Nanobody design against a peptidase A2 domain-containing protein from Candidatus Blackburnbacteria

Target sequence: MNFPYLVLPGGSLTPRPLLPVTYKYKDYTTKDVLALVDSGADYSFASLRMALELGIKLKGKKQIPIRGFSGSVTECFPEQLFIRIAGREVLTTIYFGGPLTHEFIPIIGQETFFDKAKITFERYKQAFSVEWRNKPSKRK

Starting nanobody, numbered sequentially rather than by an antibody scheme: QVQLQESGGGLVQAGGSLRLSCVASGRIDSNYIMVWFRQAPGKERKFVAAIWKSDIDYAESVKGRFTISRDNAKNTVHLQMNSLKPEDTAVYYCHSLNLETLDDYWGKGTQVTVSS

Modelled complex:
Amino acid sequence: MNFPYLVLPGGSLTPRPLLPVTYKYKDYTTKDVLALVDSGADYSFASLRMALELGIKLKGKKQIPIRGFSGSVTECFPEQLFIRIAGREVLTTIYFGGPLTHEFIPIIGQETFFDKAKITFERYKQAFSVEWRNKPSKRK
Amino acid sequence: QVQLQESGGGLVQAGGSLRLSCVASGRIDSNYIMVWFRQAPGKERKFVAAIWKSDIDYAESVKGRFTISRDNAKNTVHLQMNSLKPEDTAVYYCHSLNLETLDDYWGKGTQVTVSS
């Protein structure tokens, strides 16, 4: 599947590899949310606002300190949930944390999506492609 | 330990305004995220708005129409609802989350009904 690089409204003019992703937790499914496909991220991240929207209960969860580029540390709360990305549903651990701001773009990192697909970035064409490594799962 | 009480709900015509209040009976400090949720009949509870310190976020469906604010002196959170639509009809719940303890608390809700 082939995708264009996109420019986020109200942000940087730099086009980025963004995909529409839905997040499903129990009986809740989000609308499509543009997430950054980030080969430089070890994990997938989303805002505390999304955790609240999904109804994720944080009591009793282990907080995981995540160090950002500046050396800042953010406490994150991991949760497993299904995401729908590039035409498939994948069980993924998302690390929820960071500021509550609506400006935070979710990140799709190495751990799950990049394990299951060949991703080719052609920034000079402002395009990228996703080739799934295996047959589609019979799971939704 | 926090108890939450919502007020300010009622019946209003489409295009009208309402101001909801949520008063906390316990200590609310900078460790608390204060949140408004709503639940329409037969639907799941949905996020509306949240405030933590100076950080504020809104559901896309209410952006530009609703404003969340916090009065620390009164231990109160407000939701100013303008340009109300029939789709905004729901029970509105106040929710608090302590980021240090991860305890969360819910109010009993206040009914908002928007007639066309």

All structures and outcomes described here were computed, and no affinity was measured.

Trial 1. Predicted affinity for the D57I variant fell sharply relative to the starting design. In the binder's CDR2, D57 had lain against target R49 and H102, forming a salt bridge with the arginine and a hydrogen bond with the histidine. Isoleucine could offer neither interaction, and a bulky, branched hydrocarbon may have been a poor match for these polar neighbors. The variant could not be placed reliably on the target, so its own contacts were unknown. The starting design was kept.

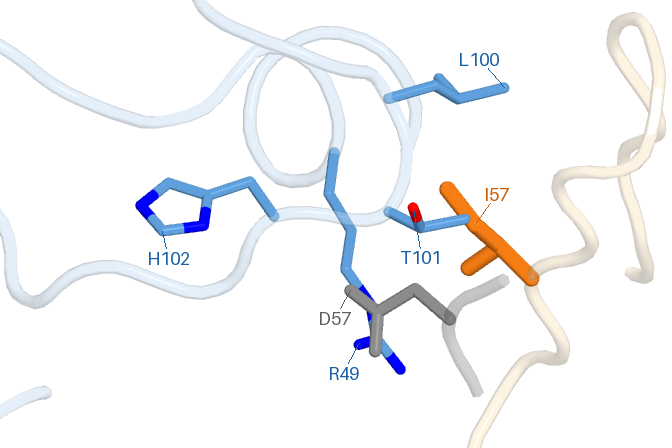
Binder substitution D57I near target R49, L100, T101 and H102, with the old side chain in gray, the new one in orange and target residues in blue. Only one of the repeated predictions is pictured each time, with dashes for its possible hydrogen bonds; the text goes by what most predictions agree on, which may be fewer bonds.

Trial 2. The D57T variant was compared with the best design so far, and its predicted binding was judged worse. Threonine gave up the charge that had paired with target R49 but offered a hydroxyl group. Being smaller and more polar than isoleucine may have made it less disruptive, although the modelled complex was too uncertain to show this. D57 stayed.

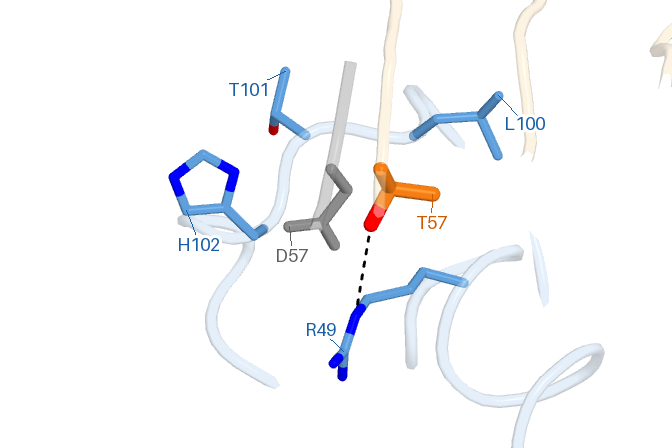
Binder substitution D57T with target R49, L100, T101 and H102.

Trial 3. With D55I, predicted binding deteriorated greatly relative to the best design so far. Binder D55, also in CDR2, had rested against target P99 and L100 and formed a hydrogen bond to the backbone of L100. Those nonpolar neighbors might have seemed to suit isoleucine, but its side chain could not make that bond, which may have helped position the loop. No dependable binding arrangement emerged, and the substitution was dropped.

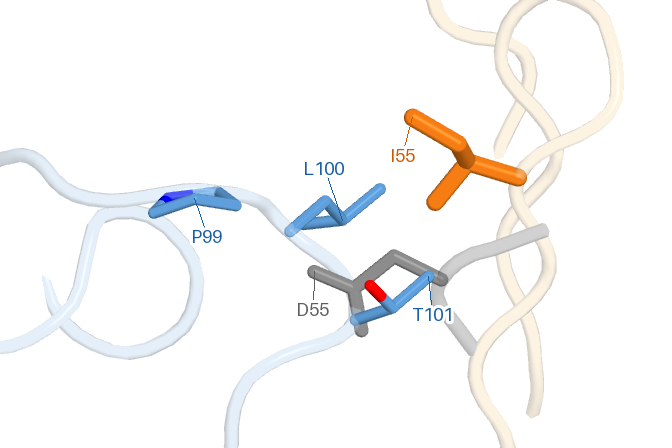
Binder substitution D55I with target P99, L100 and T101.

Trial 4. The complex formed with the binder bearing D104L was predicted to be much looser than that of the best design so far. In CDR3, binder D104 had formed a salt bridge with K57, in a target loop. Leucine was similar in size but had neither charge nor hydrogen-bonding ability, so the result suggested that the position needed a polar group. The variant's placement was uncertain, and it was not carried forward.

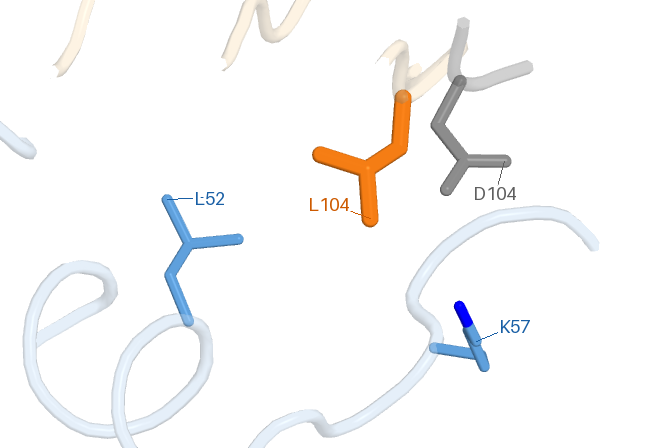
Binder substitution D104L with target L52 and K57.

Trial 5. Predicted affinity for the L97F + D103T variant dropped steeply. Both positions belonged to CDR3, where binder L97 had only grazed target L52 and L58, while D103 had lain along target K59 and formed a salt bridge with it. Phenylalanine may have crowded the leucines, and threonine removed the charge facing the lysine. With no trustworthy model of the complex and neither substitution tried alone, the loss could not be assigned to either. Both were discarded.

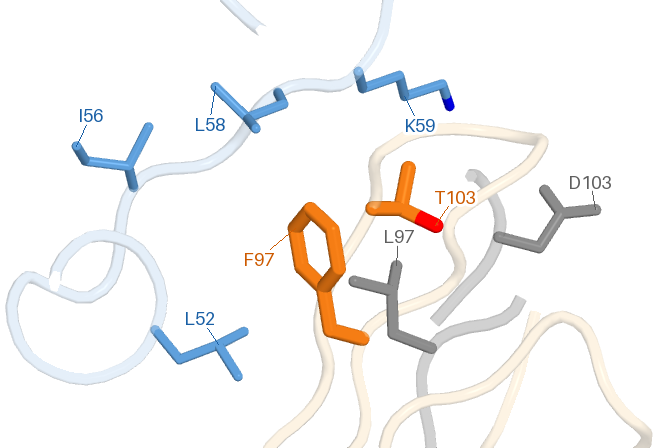
Binder substitutions L97F + D103T with target L52, I56, L58 and K59.

Trial 6. When D57S was set against the best design so far, its predicted binding was judged weaker. Like threonine, serine replaced the carboxylate beside target R49 and H102 with a short, neutral, hydroxyl-bearing side chain, and it too left the binder's position unresolved. Small polar residues thus appeared less costly here than isoleucine, without matching aspartate. The starting design remained the best so far.

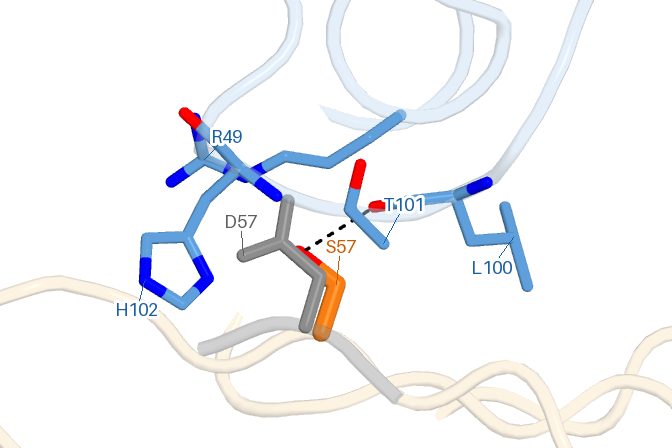
Binder substitution D57S with target R49, L100, T101 and H102.

Trial 7. With W52V, predicted binding improved on the best design so far. The CDR2 tryptophan had leaned on target L100, whereas the much smaller valine only brushed target T101, and the binder shifted on the target. Binder F37 gained contact with target E53, the backbone of binder F47 formed a hydrogen bond to E53, and binder H95 met target L52. Meanwhile, binder D55 lost contact with target L100, and binder D57 stopped lying against target R49 but kept its salt bridge. Removing the large ring probably let the framework settle against the target helix carrying L52 and E53. W52V was carried forward.

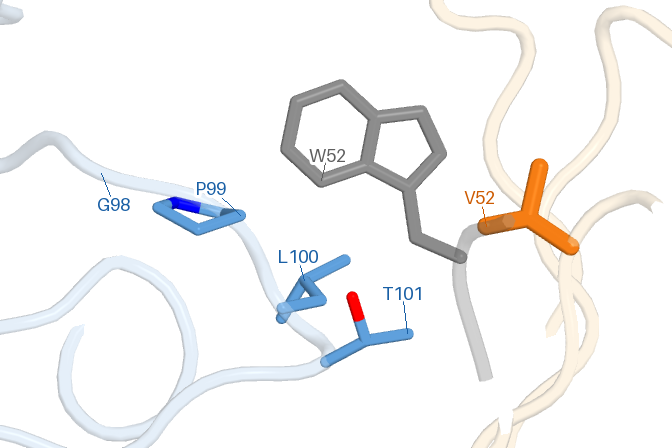
Binder substitution W52V with target G98, P99, L100 and T101.

Trial 8. The complex with the binder bearing D57F was predicted to be far looser than that of the best design so far. In the shifted arrangement, binder D57 had paired with target R49 and rested against target T101. Phenylalanine removed the charge and introduced a large ring, which, like isoleucine, may have been too bulky for this polar site. Its contacts could not be established with confidence, and D57 was retained.

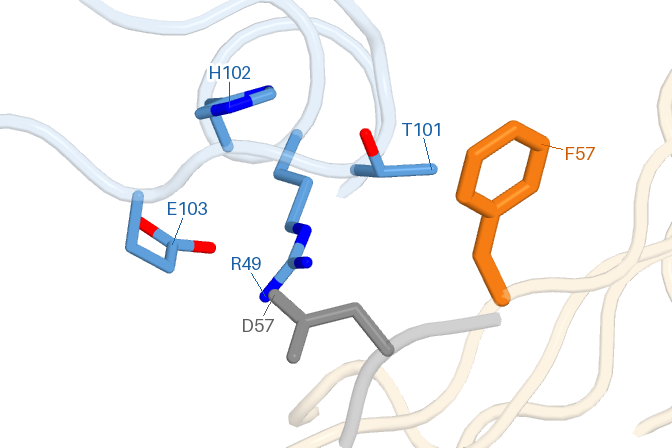
Binder substitution D57F with target R49, T101, H102 and E103.

Trial 9. Predicted affinity for the Y58F + D104Q variant went up. Binder Y58 in CDR2 had been left without a steady target contact, and phenylalanine there made only a glancing one with target R49. At binder position 104, glutamine gave up the salt bridge to target K57, instead lying against target L58 and forming a hydrogen bond to its backbone. Elsewhere, binder R45 gained a hydrogen bond to the backbone of target E53, and binder L97 settled onto target L58.

Read alongside D104L, this suggested that position 104 needed hydrogen-bonding ability more than negative charge. Neither substitution was tried alone, however, so the gain belonged to the pair. Both were carried forward.

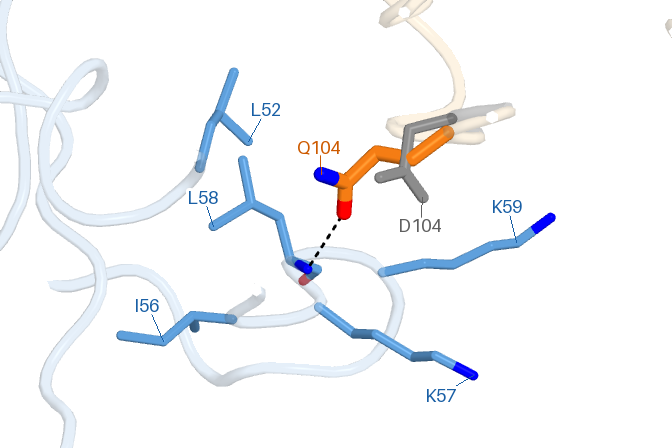
Binder substitution D104Q with target L52, I56, K57, L58 and K59.

Trial 10. The L102W + D103M variant was weighed against the best design so far, and its predicted binding was judged much worse. Binder L102 in CDR3 had nestled against target L58, K59 and the strand residue F77, while binder D103 had held its salt bridge to K59. Tryptophan may have been too large for the leucine's place, and methionine could not pair with the lysine's charge. The complex was too poorly defined to separate these possibilities, and neither substitution was kept.

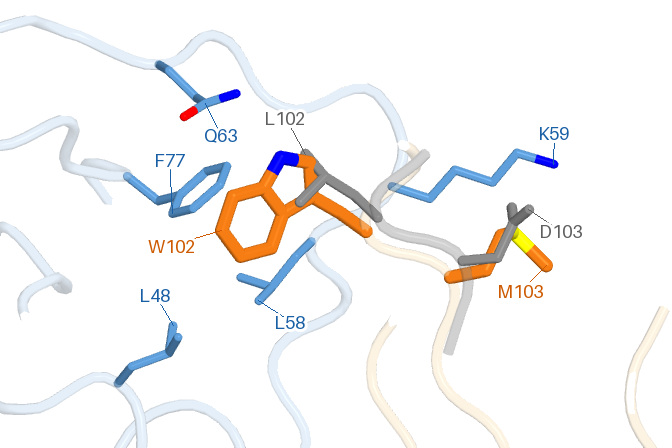
Binder substitutions L102W + D103M with target L48, L58, K59, Q63 and F77.

Trial 11. With D57N + L102N, predicted binding deteriorated severely relative to the best design so far. Asparagine at binder position 57 preserved the shape of aspartate but not its charge opposite target R49. At binder position 102, it put a polar amide where leucine had met the largely nonpolar surface of target L58, F77 and the stem of K59. Either change could have contributed, and the prediction did not settle on a credible complex. The pair was dropped.

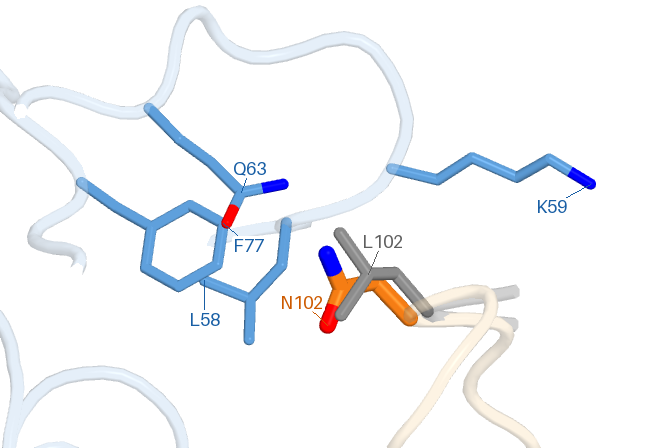
Binder substitution L102N, laid onto the earlier design's pose, with target L58, K59, Q63 and F77.

Trial 12. The complex with the binder bearing T101S was predicted to be about as tight as that of the best design so far. The binder's T101, in CDR3, had only skimmed target K59, and serine did the same. The methyl group that distinguished the two apparently added little at this edge of the interface. Threonine was retained.

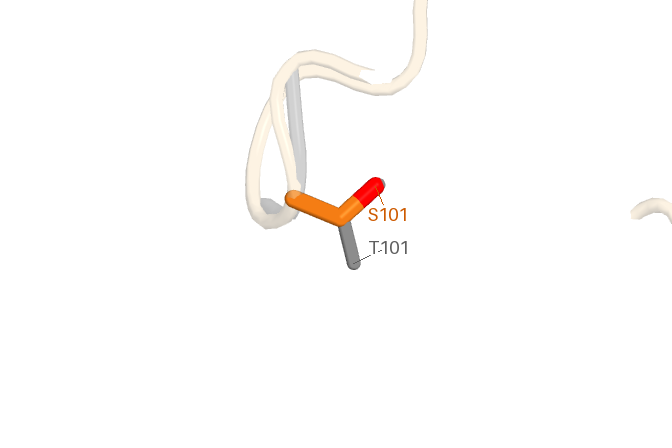
Binder substitution T101S, with no target residue close enough to be drawn.

Trial 13. Predicted affinity for the I33T + D57P variant stayed about the same. In CDR1, threonine preserved the contact that binder I33 had made with target L100. Proline at binder position 57 still touched target T101 but lost the salt bridge to target R49. Binder V52 gained contact with target L100 and T101, and binder Q104 left target L58 to form a hydrogen bond with the backbone of target I56.

The R49 salt bridge was therefore dispensable in this combination, and charge alone could not explain the results at position 57. The new contacts, or a loop stiffened by proline, may have compensated, but the two substitutions were not separated. The best design so far was unchanged.

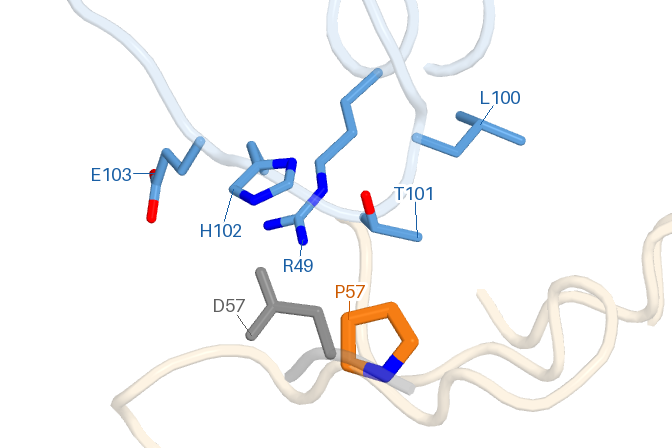
Binder substitution D57P with target R49, L100, T101, H102 and E103.

Trial 14. The V35I variant was compared with the best design so far, and its predicted binding was judged better. Binder V35 in CDR1 had only just reached target L100, whereas isoleucine, one carbon larger, sat firmly against it. Binder I33 lost its own contact with L100, and binder V52 gained one with target T101. The added carbon probably filled a small gap beside the target leucine, giving a closer hydrophobic fit. V35I was carried forward.

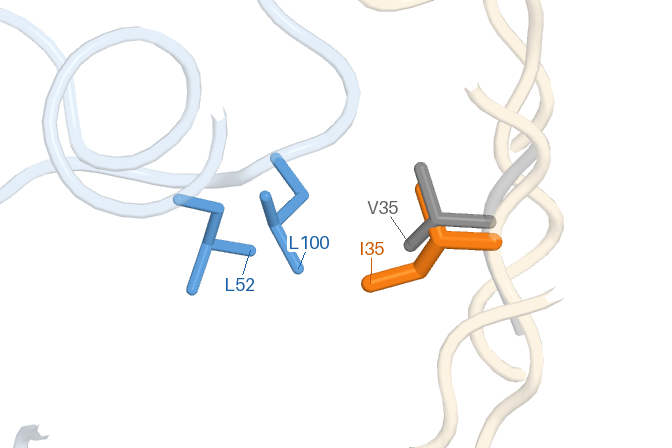
Binder substitution V35I with target L52 and L100.

Trial 15. With D57F, now tried on the design carrying V35I, predicted binding deteriorated markedly. This time the complex could be interpreted: phenylalanine touched target T101 but had no counterpart to the salt bridge with target R49. Binder V52 and D55 both lost contact with target T101, while binder I33 regained target L100. Since the proline-containing variant had tolerated losing the salt bridge, the added harm plausibly came from the ring pushing its CDR2 neighbors off the target loop. D57 stayed.

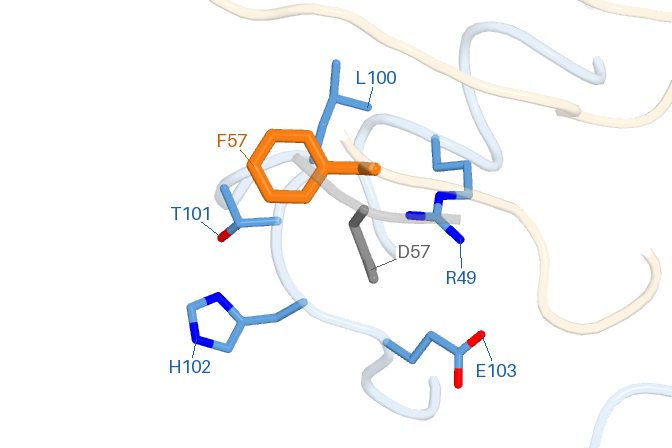
Binder substitution D57F with target R49, L100, T101, H102 and E103.

Trial 16. The complex with the binder bearing L102I was predicted to be much looser than that of the best design so far. Binder L102 had fitted against target L58, K59 and F77. Isoleucine had the same size and a similar nonpolar character but branched closer to the backbone, which may have spoiled that fit or altered the CDR3 conformation. No reliable structure was available to confirm either explanation, and leucine was retained.

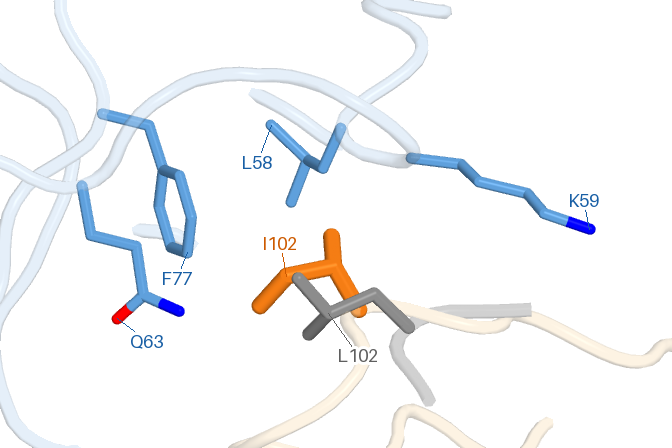
Binder substitution L102I with target L58, K59, Q63 and F77.

The best design overall came from trial 14 and carried V35I + W52V + Y58F + D104Q. Its interface was modelled with confidence, and its predicted binding was far better than that of the starting design.

Final sequence: QVQLQESGGGLVQAGGSLRLSCVASGRIDSNYIMIWFRQAPGKERKFVAAIVKSDIDFAESVKGRFTISRDNAKNTVHLQMNSLKPEDTAVYYCHSLNLETLDQYWGKGTQVTVSS

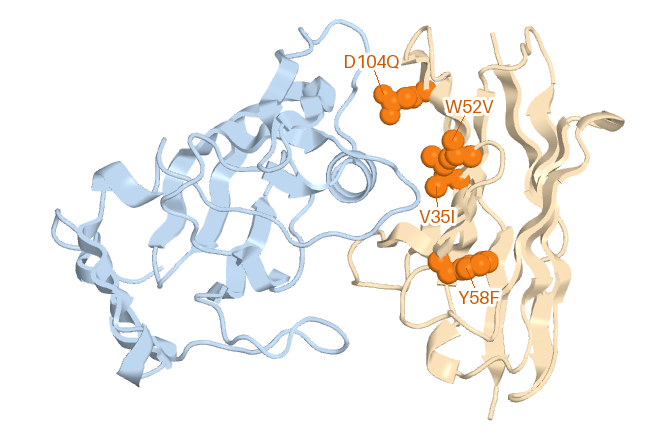
The whole final complex, with the target in pale blue, the binder in pale orange and the side chains that differ from the start as orange spheres.

For this target, the predictions favored a closely fitted CDR3 against the K57 to K59 loop and F77. Leucine at binder position 102 appeared to supply the needed shape, since even isoleucine fared poorly, and L97 added contact with target L58. Aspartate at binder position 103 paired with target K59, and both variants that replaced it fared badly, though each carried a second substitution. Position 104 suited a hydrogen-bonding side chain, with glutamine reaching the target backbone in the best design, which also carried F58. Binder position 101 tolerated either threonine or serine.

Against target L100 and T101, the predictions favored modest aliphatic side chains, with isoleucine at binder position 35 and valine at 52, alongside aspartate at 55. Aspartate was also the best-supported choice at binder position 57, facing target R49, although proline was tolerated together with I33T. The framework carried much of the remaining interface: binder F37 and F47 covered the target helix at R49, L52 and E53, binder K46 formed a salt bridge with E53, and binder R45 reached that residue's backbone and target Y28. These framework positions were never varied, nor was binder K43, which sat near the like charge of target K31.

The predictions argued against restoring tryptophan at binder position 52, replacing L102, or putting bulky hydrophobic residues at positions 55, 57 or 104.